# Refining a minibinder against a GAF domain-containing protein

The surface covered by this binder spans two helical regions of a GAF domain-containing protein from Alphaproteobacteria, one near each end of the target's chain, together with neighbouring loops. Its centre is largely nonpolar, and lysines and an arginine line its edges. The starting design, a 79-residue minibinder, laid its first and third helices across this surface.

Target sequence: MKKMKLNQNNRKIVNLLSDSKNFKASVFYKKLDVAIKKSVGHKLFTLMVVDNSEKYVERVYSNNKKIYPLLGTKPIPKNAWTNRVIVNKKEFLGSNFNQIKKLFFDYEVIKSLGCGSIINIPIISNKKVLGTLNILHKENYYNKKSISDVKNYAQLLAPFFIIHQMKMKKK

Starting binder sequence: DDLLSQMLKAYNESATELLRSGDLTKKVIRKKLKELKKKLREIGKKNGLSDEEIEEEMKEVVDAFKDMIKFMVKEVKKN

The predicted pose of the binder on its target:
């Protein structure tokens, strides 16, 4: 009973889904980008979809296509990050640049964007990761509360990712 | 889990089940929508909402699900 009704912010999150004018996934992803930037904050926002075989990944949205472009499907790298987020289905918080440097081979690009903290949220359905929501900001910007706030938005993505998976071919 | 998370979980389960069935006929859609409404009412009751409060909170999620179905139909027909 207590604190279980939807508040105004939660209603705004649900309402992102109800825009009948925007029946393209890219339009919805842009709306999600804007909403998360306003509520949580980010300098870089990307969405990745994992194929049904869990061997390939595709970036389906980027707010910085010049540096993180949409280039079709690519093999999933096998590293500590993918083991944590994709295999073990755990969100990741990198609070500072040293933590990012240890896990991300593109850490110099991340630094060049003024970023030093990162959140990765796996989107899970039927015990499989459909994809990830990824946000980055300056060093020491994100914390555990940021994860909770972003997860509220991330929950909207599953149907869109499944539809994209249906379009993806193996390899 | 708060009410938003519980309702969105039911929404996502219903949407993914519909997509994975491969069957977007009106009959299957109507059945899925009825099942979602039942799940949302159960969630509202477990969270102490009155019947009136349940209908208010459910409406936005149900409307979103109807819009998602329209999106699904368009995307599947493109394939």
């Amino acid at each position: 009973m207590k604190k279980m009704k939807l508040n105004q912010n939660n209603r705004k999150i649900v309402n992102l889904l109800s825009d009948s004018k925007n029946f393209k996934a890219s339009v919805f992803y842009k709306k999600l980008d804007v909403a998360i930037k306003k509520s949580v904050g980010h300098k870089l926002f990307t969405l990745m979809v994992v194929d049904n075989s869990e061997k390939y990944v595709e970036r389906v949205y980027s707010n910085n296509k010049k540096i993180y472009p949409l280039l079709g499907t690519k093999p999933i790298p096998k590293n500590a990050w993918t083991n944590r987020v994709i295999v073990n289905k755990k969100e990741f918080l990198g609070s500072n640049f040293n933590q990012i440097k240890k896990l991300f081979f593109d850490y110099e690009v991340i630094k060049s964007l003024g970023c030093g903290s990162i959140i990765n949220i796996p989107i899970i359905s039927n015990k499989k990761v459909l994809g990830t929501l990824n946000i980055l900001h300056k060093e020491n910007y994100y914390n555990k509360k940021s994860i909770s706030d972003v997860k509220n938005y991330a929950q909207l993505l599953a149907p869109f990712f499944i539809i994209h998976q249906m379009k993806m071919k193996k390899k | 889990d708060d009410l938003l998370s519980q309702m969105l979980k039911a929404y996502n389960e219903s949407a993914t089940e519909l997509l994975r069935s491969g069957d977007l006929t009106k009959k299957v859609i109507r059945k899925k929508l009825k099942e979602l409404k039942k799940k949302l009412r159960e969630i509202g009751k477990k969270n102490g909402l009155s019947d009136e409060e349940i209908e208010e909170e459910m409406k936005e999620v149900v409307d979103a699900f109807k819009d998602m179905i329209k999106f699904m139909v368009k995307e599947v027909k493109k394939n």

All structures and outcomes here came from computation, not from experiment. Each candidate was made from, and compared with, the best design so far, called the parent.

## Candidate 1

Consider L3E, S5K and E75D. Relative to the parent, predicted affinity was greatly lowered.

In the parent, binder Leu3 lay against target Met4, Lys5 and Leu6, binder Ser5 hydrogen-bonded to target Gln155, and binder Glu75 formed a salt bridge with target Lys167. The candidate could not be placed reliably, so its contacts were unknown. Replacing leucine with a charged residue or shortening the acidic side chain may have contributed.

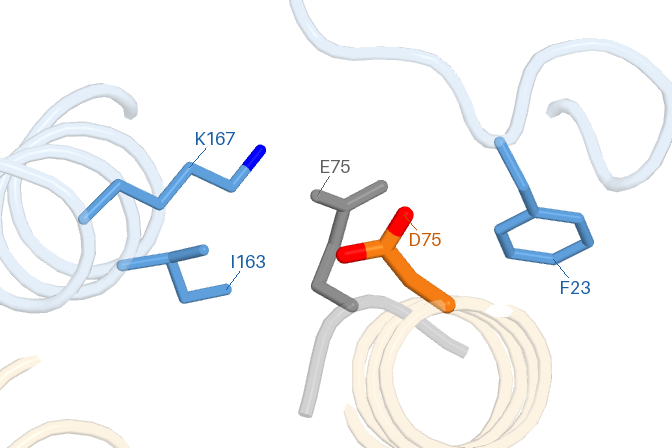
E75D laid onto the parent's pose, with the old side chain gray, the new one orange, and target Phe23, Ile163 and Lys167 blue. These views use one predicted model apiece and draw its polar contacts as dashes; the discussion ignores those that don't recur across predictions.

## Candidate 2

With L4Q, M7F, E60I and D67E, the modelled association seemed to deteriorate.

Binder Leu4 had touched target Leu6, Asn10 and Asn152, whereas glutamine kept only Leu6, which binder Phe7 also met. Binder Ile60 reached target Val14 but gave up the salt bridge to Arg11, and binder residue 67 moved from target Ser20 to Ser18. The added nonpolar contacts apparently did not repay the losses.

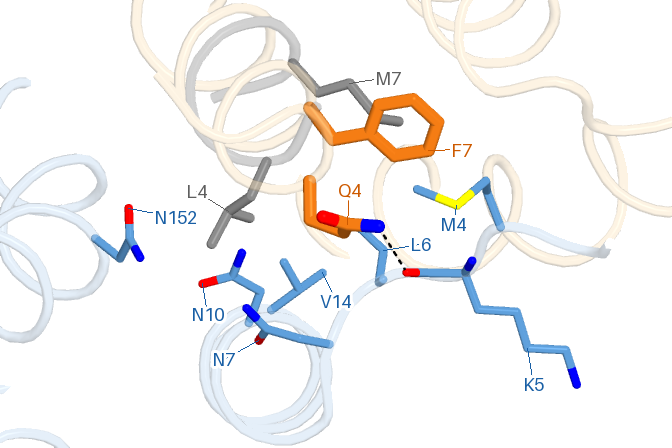
L4Q and M7F beside target Leu6, Asn10, Val14 and Asn152.

## Candidate 3

Predicted binding under S5F, N47V, D67V and F71H was impaired.

Binder Phe71 had nestled among target Phe23, Lys24, Ala25, Phe160 and Ile163. The smaller, more polar histidine retained only Phe23, hydrogen-bonding to its backbone. Binder Phe5 touched target Lys151 and Gln155 but lacked serine's hydrogen bond, while binder Val47 stayed on target Met4 and binder Val67 shifted to target Ser18. Poorer filling of the site around the ring was a plausible cause, though it was not isolated.

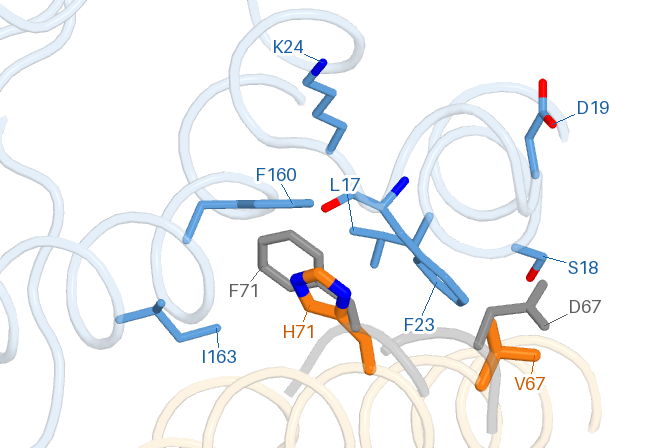
F71H and D67V near target Ser18, Phe23, Lys24, Phe160 and Ile163.

## Candidate 4

As for N12K, E57D and D67N, computed binding improved, and this candidate became the parent.

Binder Asp67 had rested against target Ser20. Asparagine, which unlike aspartate can donate a hydrogen bond, bonded to the backbone of target Leu17 and touched Ser18. Lysine at binder position 12 exchanged a backbone hydrogen bond with target Gln155 for one with Ile124, and lay along Ala158. Binder Asp57 kept glutamate's contacts, suggesting that the gain came from the other substitutions.

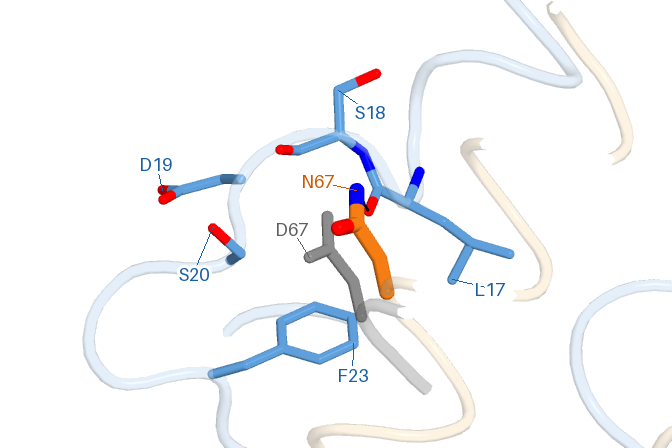
D67N beside target Leu17, Ser18, Asp19 and Ser20.

## Candidate 5

Consider L8F, E53R, V61M and E75P. Predicted affinity fell far below the parent's.

No dependable arrangement of the complex emerged. Binder Glu53 and Glu75 had paired with target Lys3 and Lys167, respectively. Arginine would be expected to repel lysine, and proline both removes a charge and tends to break helices. Enlarging binder Leu8, beside target Asn152 and Gln155, and binder Val61, which grazed target Val14, may also have caused crowding.

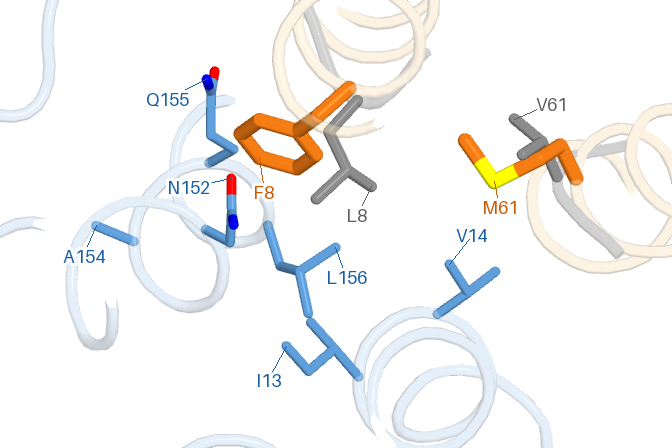
L8F and V61M laid onto the parent's pose, near target Val14, Asn152, Gln155 and Leu156.

## Candidate 6

With E42K and A64L, the predicted association seemed to improve, and both substitutions were carried forward.

Binder Ala64 had touched target Leu17, whereas leucine reached Ser18, Phe23 and Leu156. Binder position 42 made no lasting target contact before or after, so the leucine was the likelier contributor. The change involved a trade, however: binder Tyr11 left target Leu17, and binder Glu60 lost its salt bridge to target Arg11.

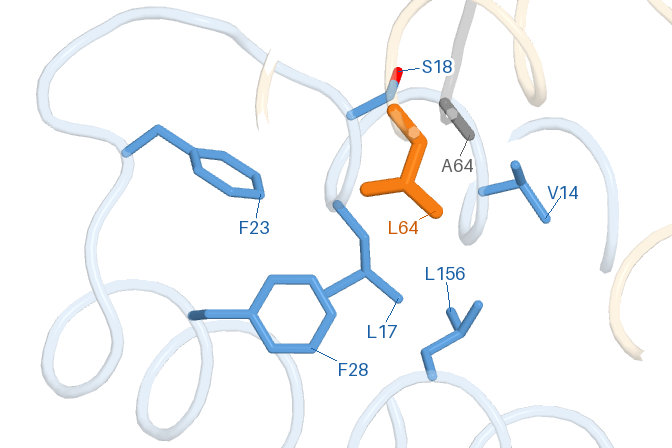
A64L among target Leu17, Ser18, Phe23 and Leu156.

## Candidate 7

Modelled binding under L4D, L19K and E53W was severely impaired.

Binder Leu4 had sat among target Leu6, Asn10, Asn152 and Tyr153, and binder Leu19 had covered target Pro159, Ile162 and Ile163. Burying charges in such places carries a cost for stripping away their water, which may explain why no trustworthy pose was found. Tryptophan also removed the binder's negative charge beside target Lys5.

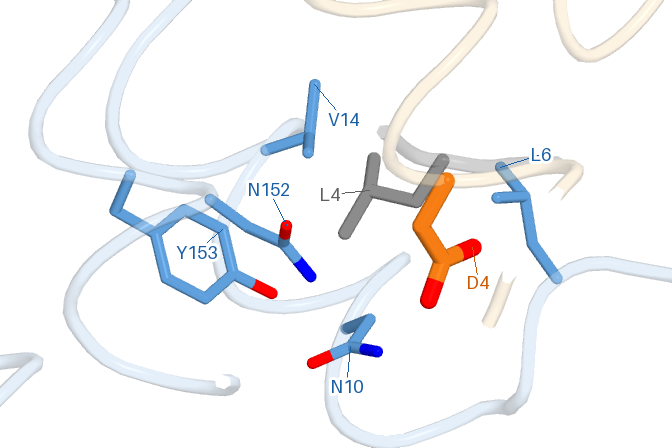
L4D laid onto the parent's pose, near target Leu6, Asn10, Asn152 and Tyr153.

## Candidate 8

In the case of K9E, E60F and L64G, predicted binding was essentially unaffected, and the parent stayed.

Binder Phe60 added target Arg11 to glutamate's contacts with Val14 and Asn15. Binder Gly64 lost leucine's side-chain contacts, but its backbone hydrogen-bonded to target Ser18, and binder Tyr11 regained target Leu17. These changes may have cancelled out. Binder position 9 only brushed target Gln155 with either charge.

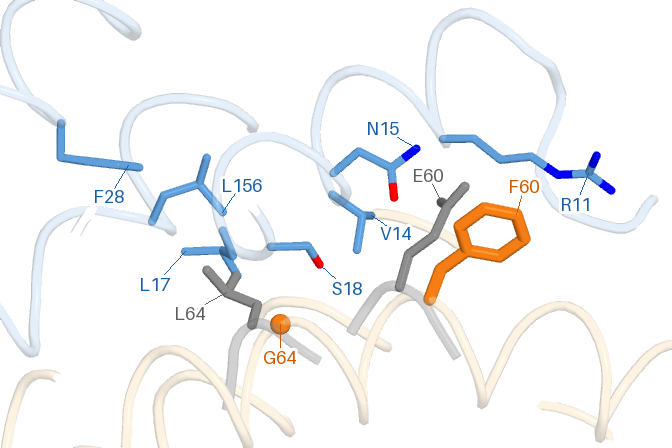
E60F and L64G near target Arg11, Val14, Asn15 and Ser18.

## Candidate 9

Consider E53D, I54A, E60F and N79L. Computed affinity was raised, making this the new parent.

Binder Asp53 turned a simple contact with target Lys5 into a salt bridge. Binder Phe60 lay against target Leu6 and Val14, a more nonpolar pairing than glutamate's Val14 and Asn15. Binder Asn79 had reached only target Lys170, whereas leucine also met Met166 and Lys167, and its backbone hydrogen-bonded to Lys170. Binder position 54 stayed off the interface. Any of the new contacts could have helped.

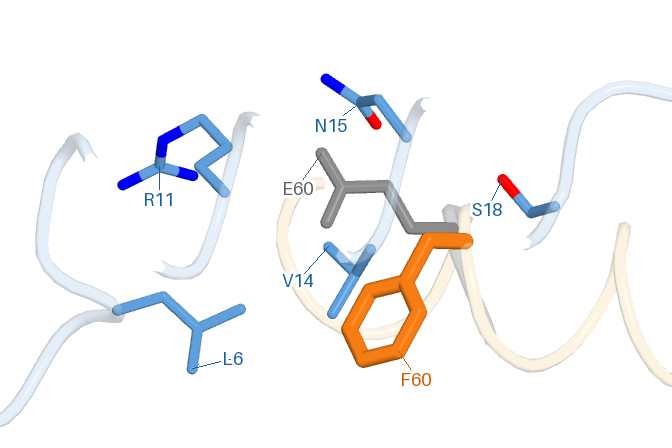
E60F beside target Leu6, Arg11, Val14 and Asn15.

## Candidate 10

With K9E, L49Q and L64G, the modelled association seemed to hold, and the parent was retained.

Binder Gly64 again traded leucine's contacts for a backbone hydrogen bond to target Ser18, as binder Tyr11 returned to target Leu17. Binder Leu49 had touched target Lys5, while glutamine bonded to the backbone of target Met4. The backbone of binder Glu9 bonded to target Gln155. The polar gains may have balanced the lost packing.

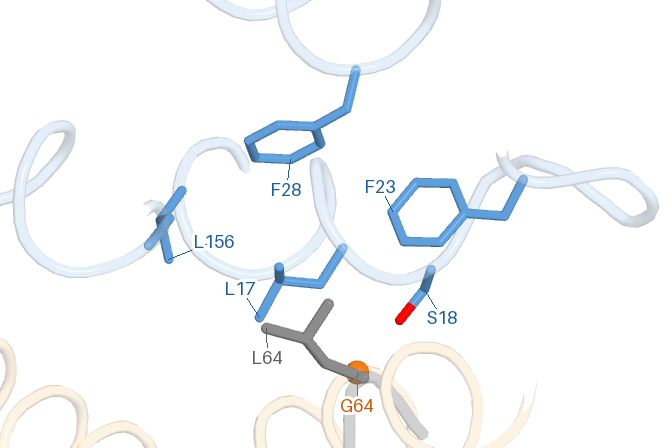
L64G among target Leu17, Ser18, Phe23 and Leu156.

## Candidate 11

Predicted binding under L49Q and M68V was impaired.

Binder Gln49 again moved from target Lys5 to Met4. Binder Val68 kept methionine's partners, target Phe23, Pro159 and Phe160, while contacts along the binder's first helix were both gained and lost. The contacts did not clearly explain the decline.

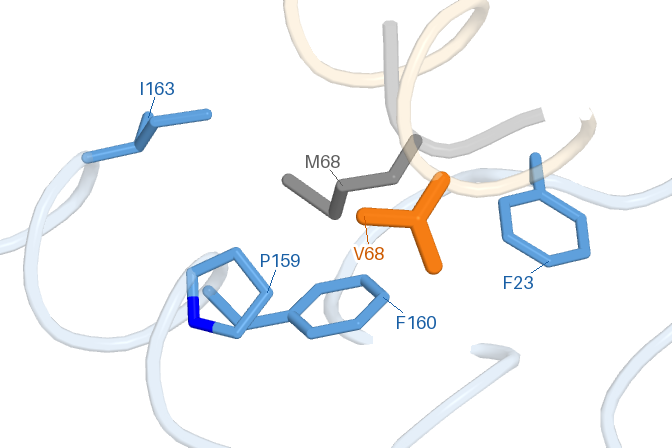
M68V beside target Phe23, Pro159, Phe160 and Ile163.

## Candidate 12

As for L8W and L64N, computed binding suffered greatly.

Binder Leu8 had fitted against target Asn152, Tyr153 and Leu156. Tryptophan kept only Leu156 and added Val14. Binder Asn64 also met target Val14, abandoning Ser18, Phe23 and Leu156. Binder Leu4, Ser5 and Tyr11 lost contacts too, suggesting that the bulky ring displaced the first helix, although a polar amide in the nonpolar centre could also have been costly.

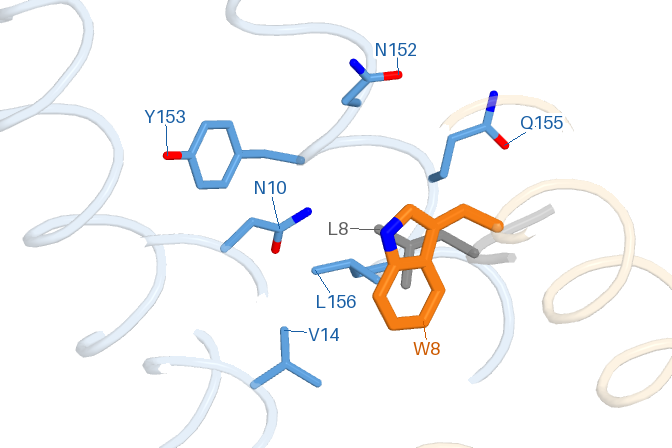
L8W near target Val14, Asn152, Tyr153 and Leu156.

## Candidate 13

Consider L64G and M68V. Predicted affinity was neither appreciably raised nor lowered, so the parent remained.

Binder Gly64 lost leucine's contacts and only grazed target Leu17. Binder Val68 kept target Pro159 but exchanged Phe23 and Phe160 for Leu17, which binder Tyr11 also touched. Removing the leucine may have opened access to that target residue, letting valine fare better than in candidate 11.

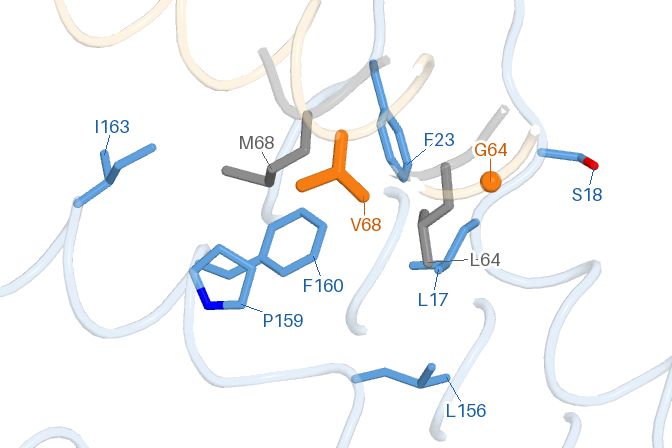
M68V and L64G near target Leu17, Phe23, Pro159 and Phe160.

## Candidate 14

With K9E, L64G and M68V, the computed association seemed to hold, and the parent was again kept.

Binder Val68 sat against target Leu17 and Pro159, and the backbone of binder Gly64 bonded to target Ser18. Only K9E distinguished this design from candidate 13, so the charge reversal appeared to matter little, as suits a residue that scarcely reached target Gln155.

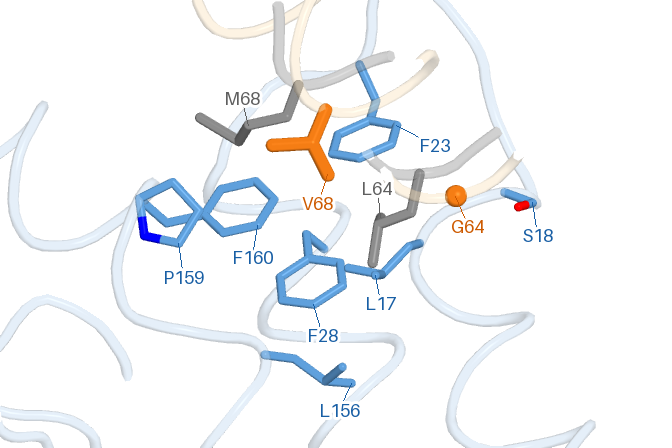
M68V and L64G near target Leu17, Ser18, Leu156 and Pro159.

## Candidate 15

Modelled binding under L3K, L4I and L19F was impaired.

Binder Lys3 kept target Lys5, added Leu6 and hydrogen-bonded to the backbone of target Met4. However, binder Ile4 lost target Asn10 and Tyr153, and binder Phe19 lost target Pro159. Both replacements were still hydrophobic, which suggested that leucine's shape mattered in at least one of these sites.

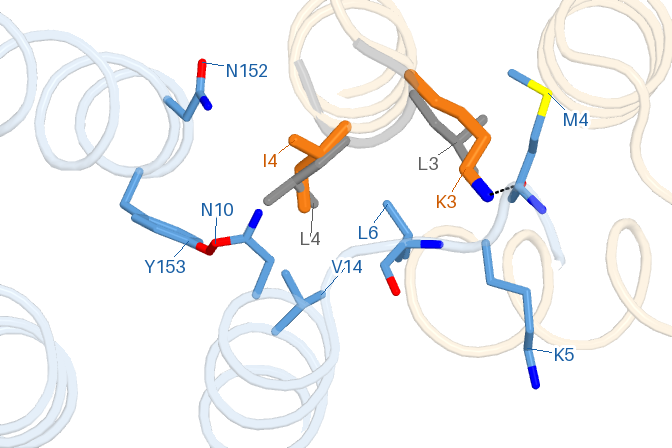
L4I and L3K near target Met4, Lys5, Leu6, Asn10 and Tyr153.

## The resulting design

The best design was candidate 9, which carried N12K, E42K, E53D, I54A, E57D, E60F, A64L, D67N and N79L. It was predicted to bind far better than the starting design, and its interface was modelled with confidence.

Final binder sequence: DDLLSQMLKAYKESATELLRSGDLTKKVIRKKLKELKKKLRKIGKKNGLSDEDAEEDMKFVVDLFKNMIKFMVKEVKKL

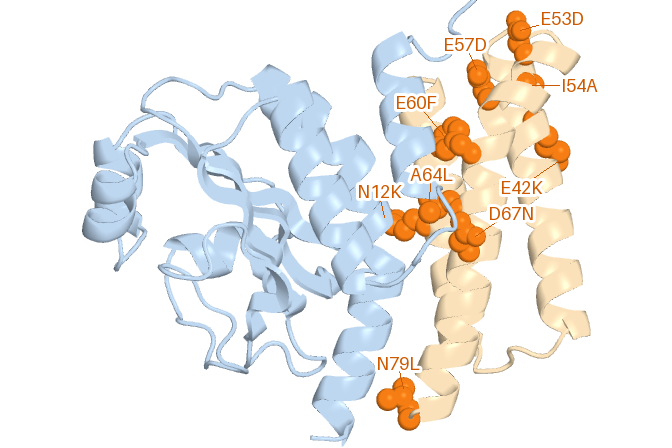
The whole final complex, with the target pale blue, the binder pale orange, and side chains that differ from the start as orange spheres.

## What the target asks of a binder

The predictions favored a well-fitted nonpolar face. On the first helix, binder Leu4 and Leu8 covered the patch around target Leu6, Tyr153 and Leu156, and binder Leu19 covered target Pro159, Ile162 and Ile163. Binder Met68 and Phe71 met target Phe23 and Phe160, with binder Phe60 and Leu79 extending the face. Position 64 of the binder was more permissive: leucine served, but so did glycine alongside other substitutions.

Around this face, the predictions favored acidic residues at binder positions 53, 56, 57 and 75, opposite target Lys5, Arg11 and Lys167. They also favored hydrogen-bond donors at binder positions 12 and 67, within reach of the target's backbone.

Designs fared worse in the predictions when they carried charges at binder positions 3, 4 or 19, other replacements for Leu4 or Leu19, aromatic bulk at 8, polar side chains at 64 or 71, or no acid at 53 or 75. These substitutions always came in groups, so each is a caution rather than an isolated cause.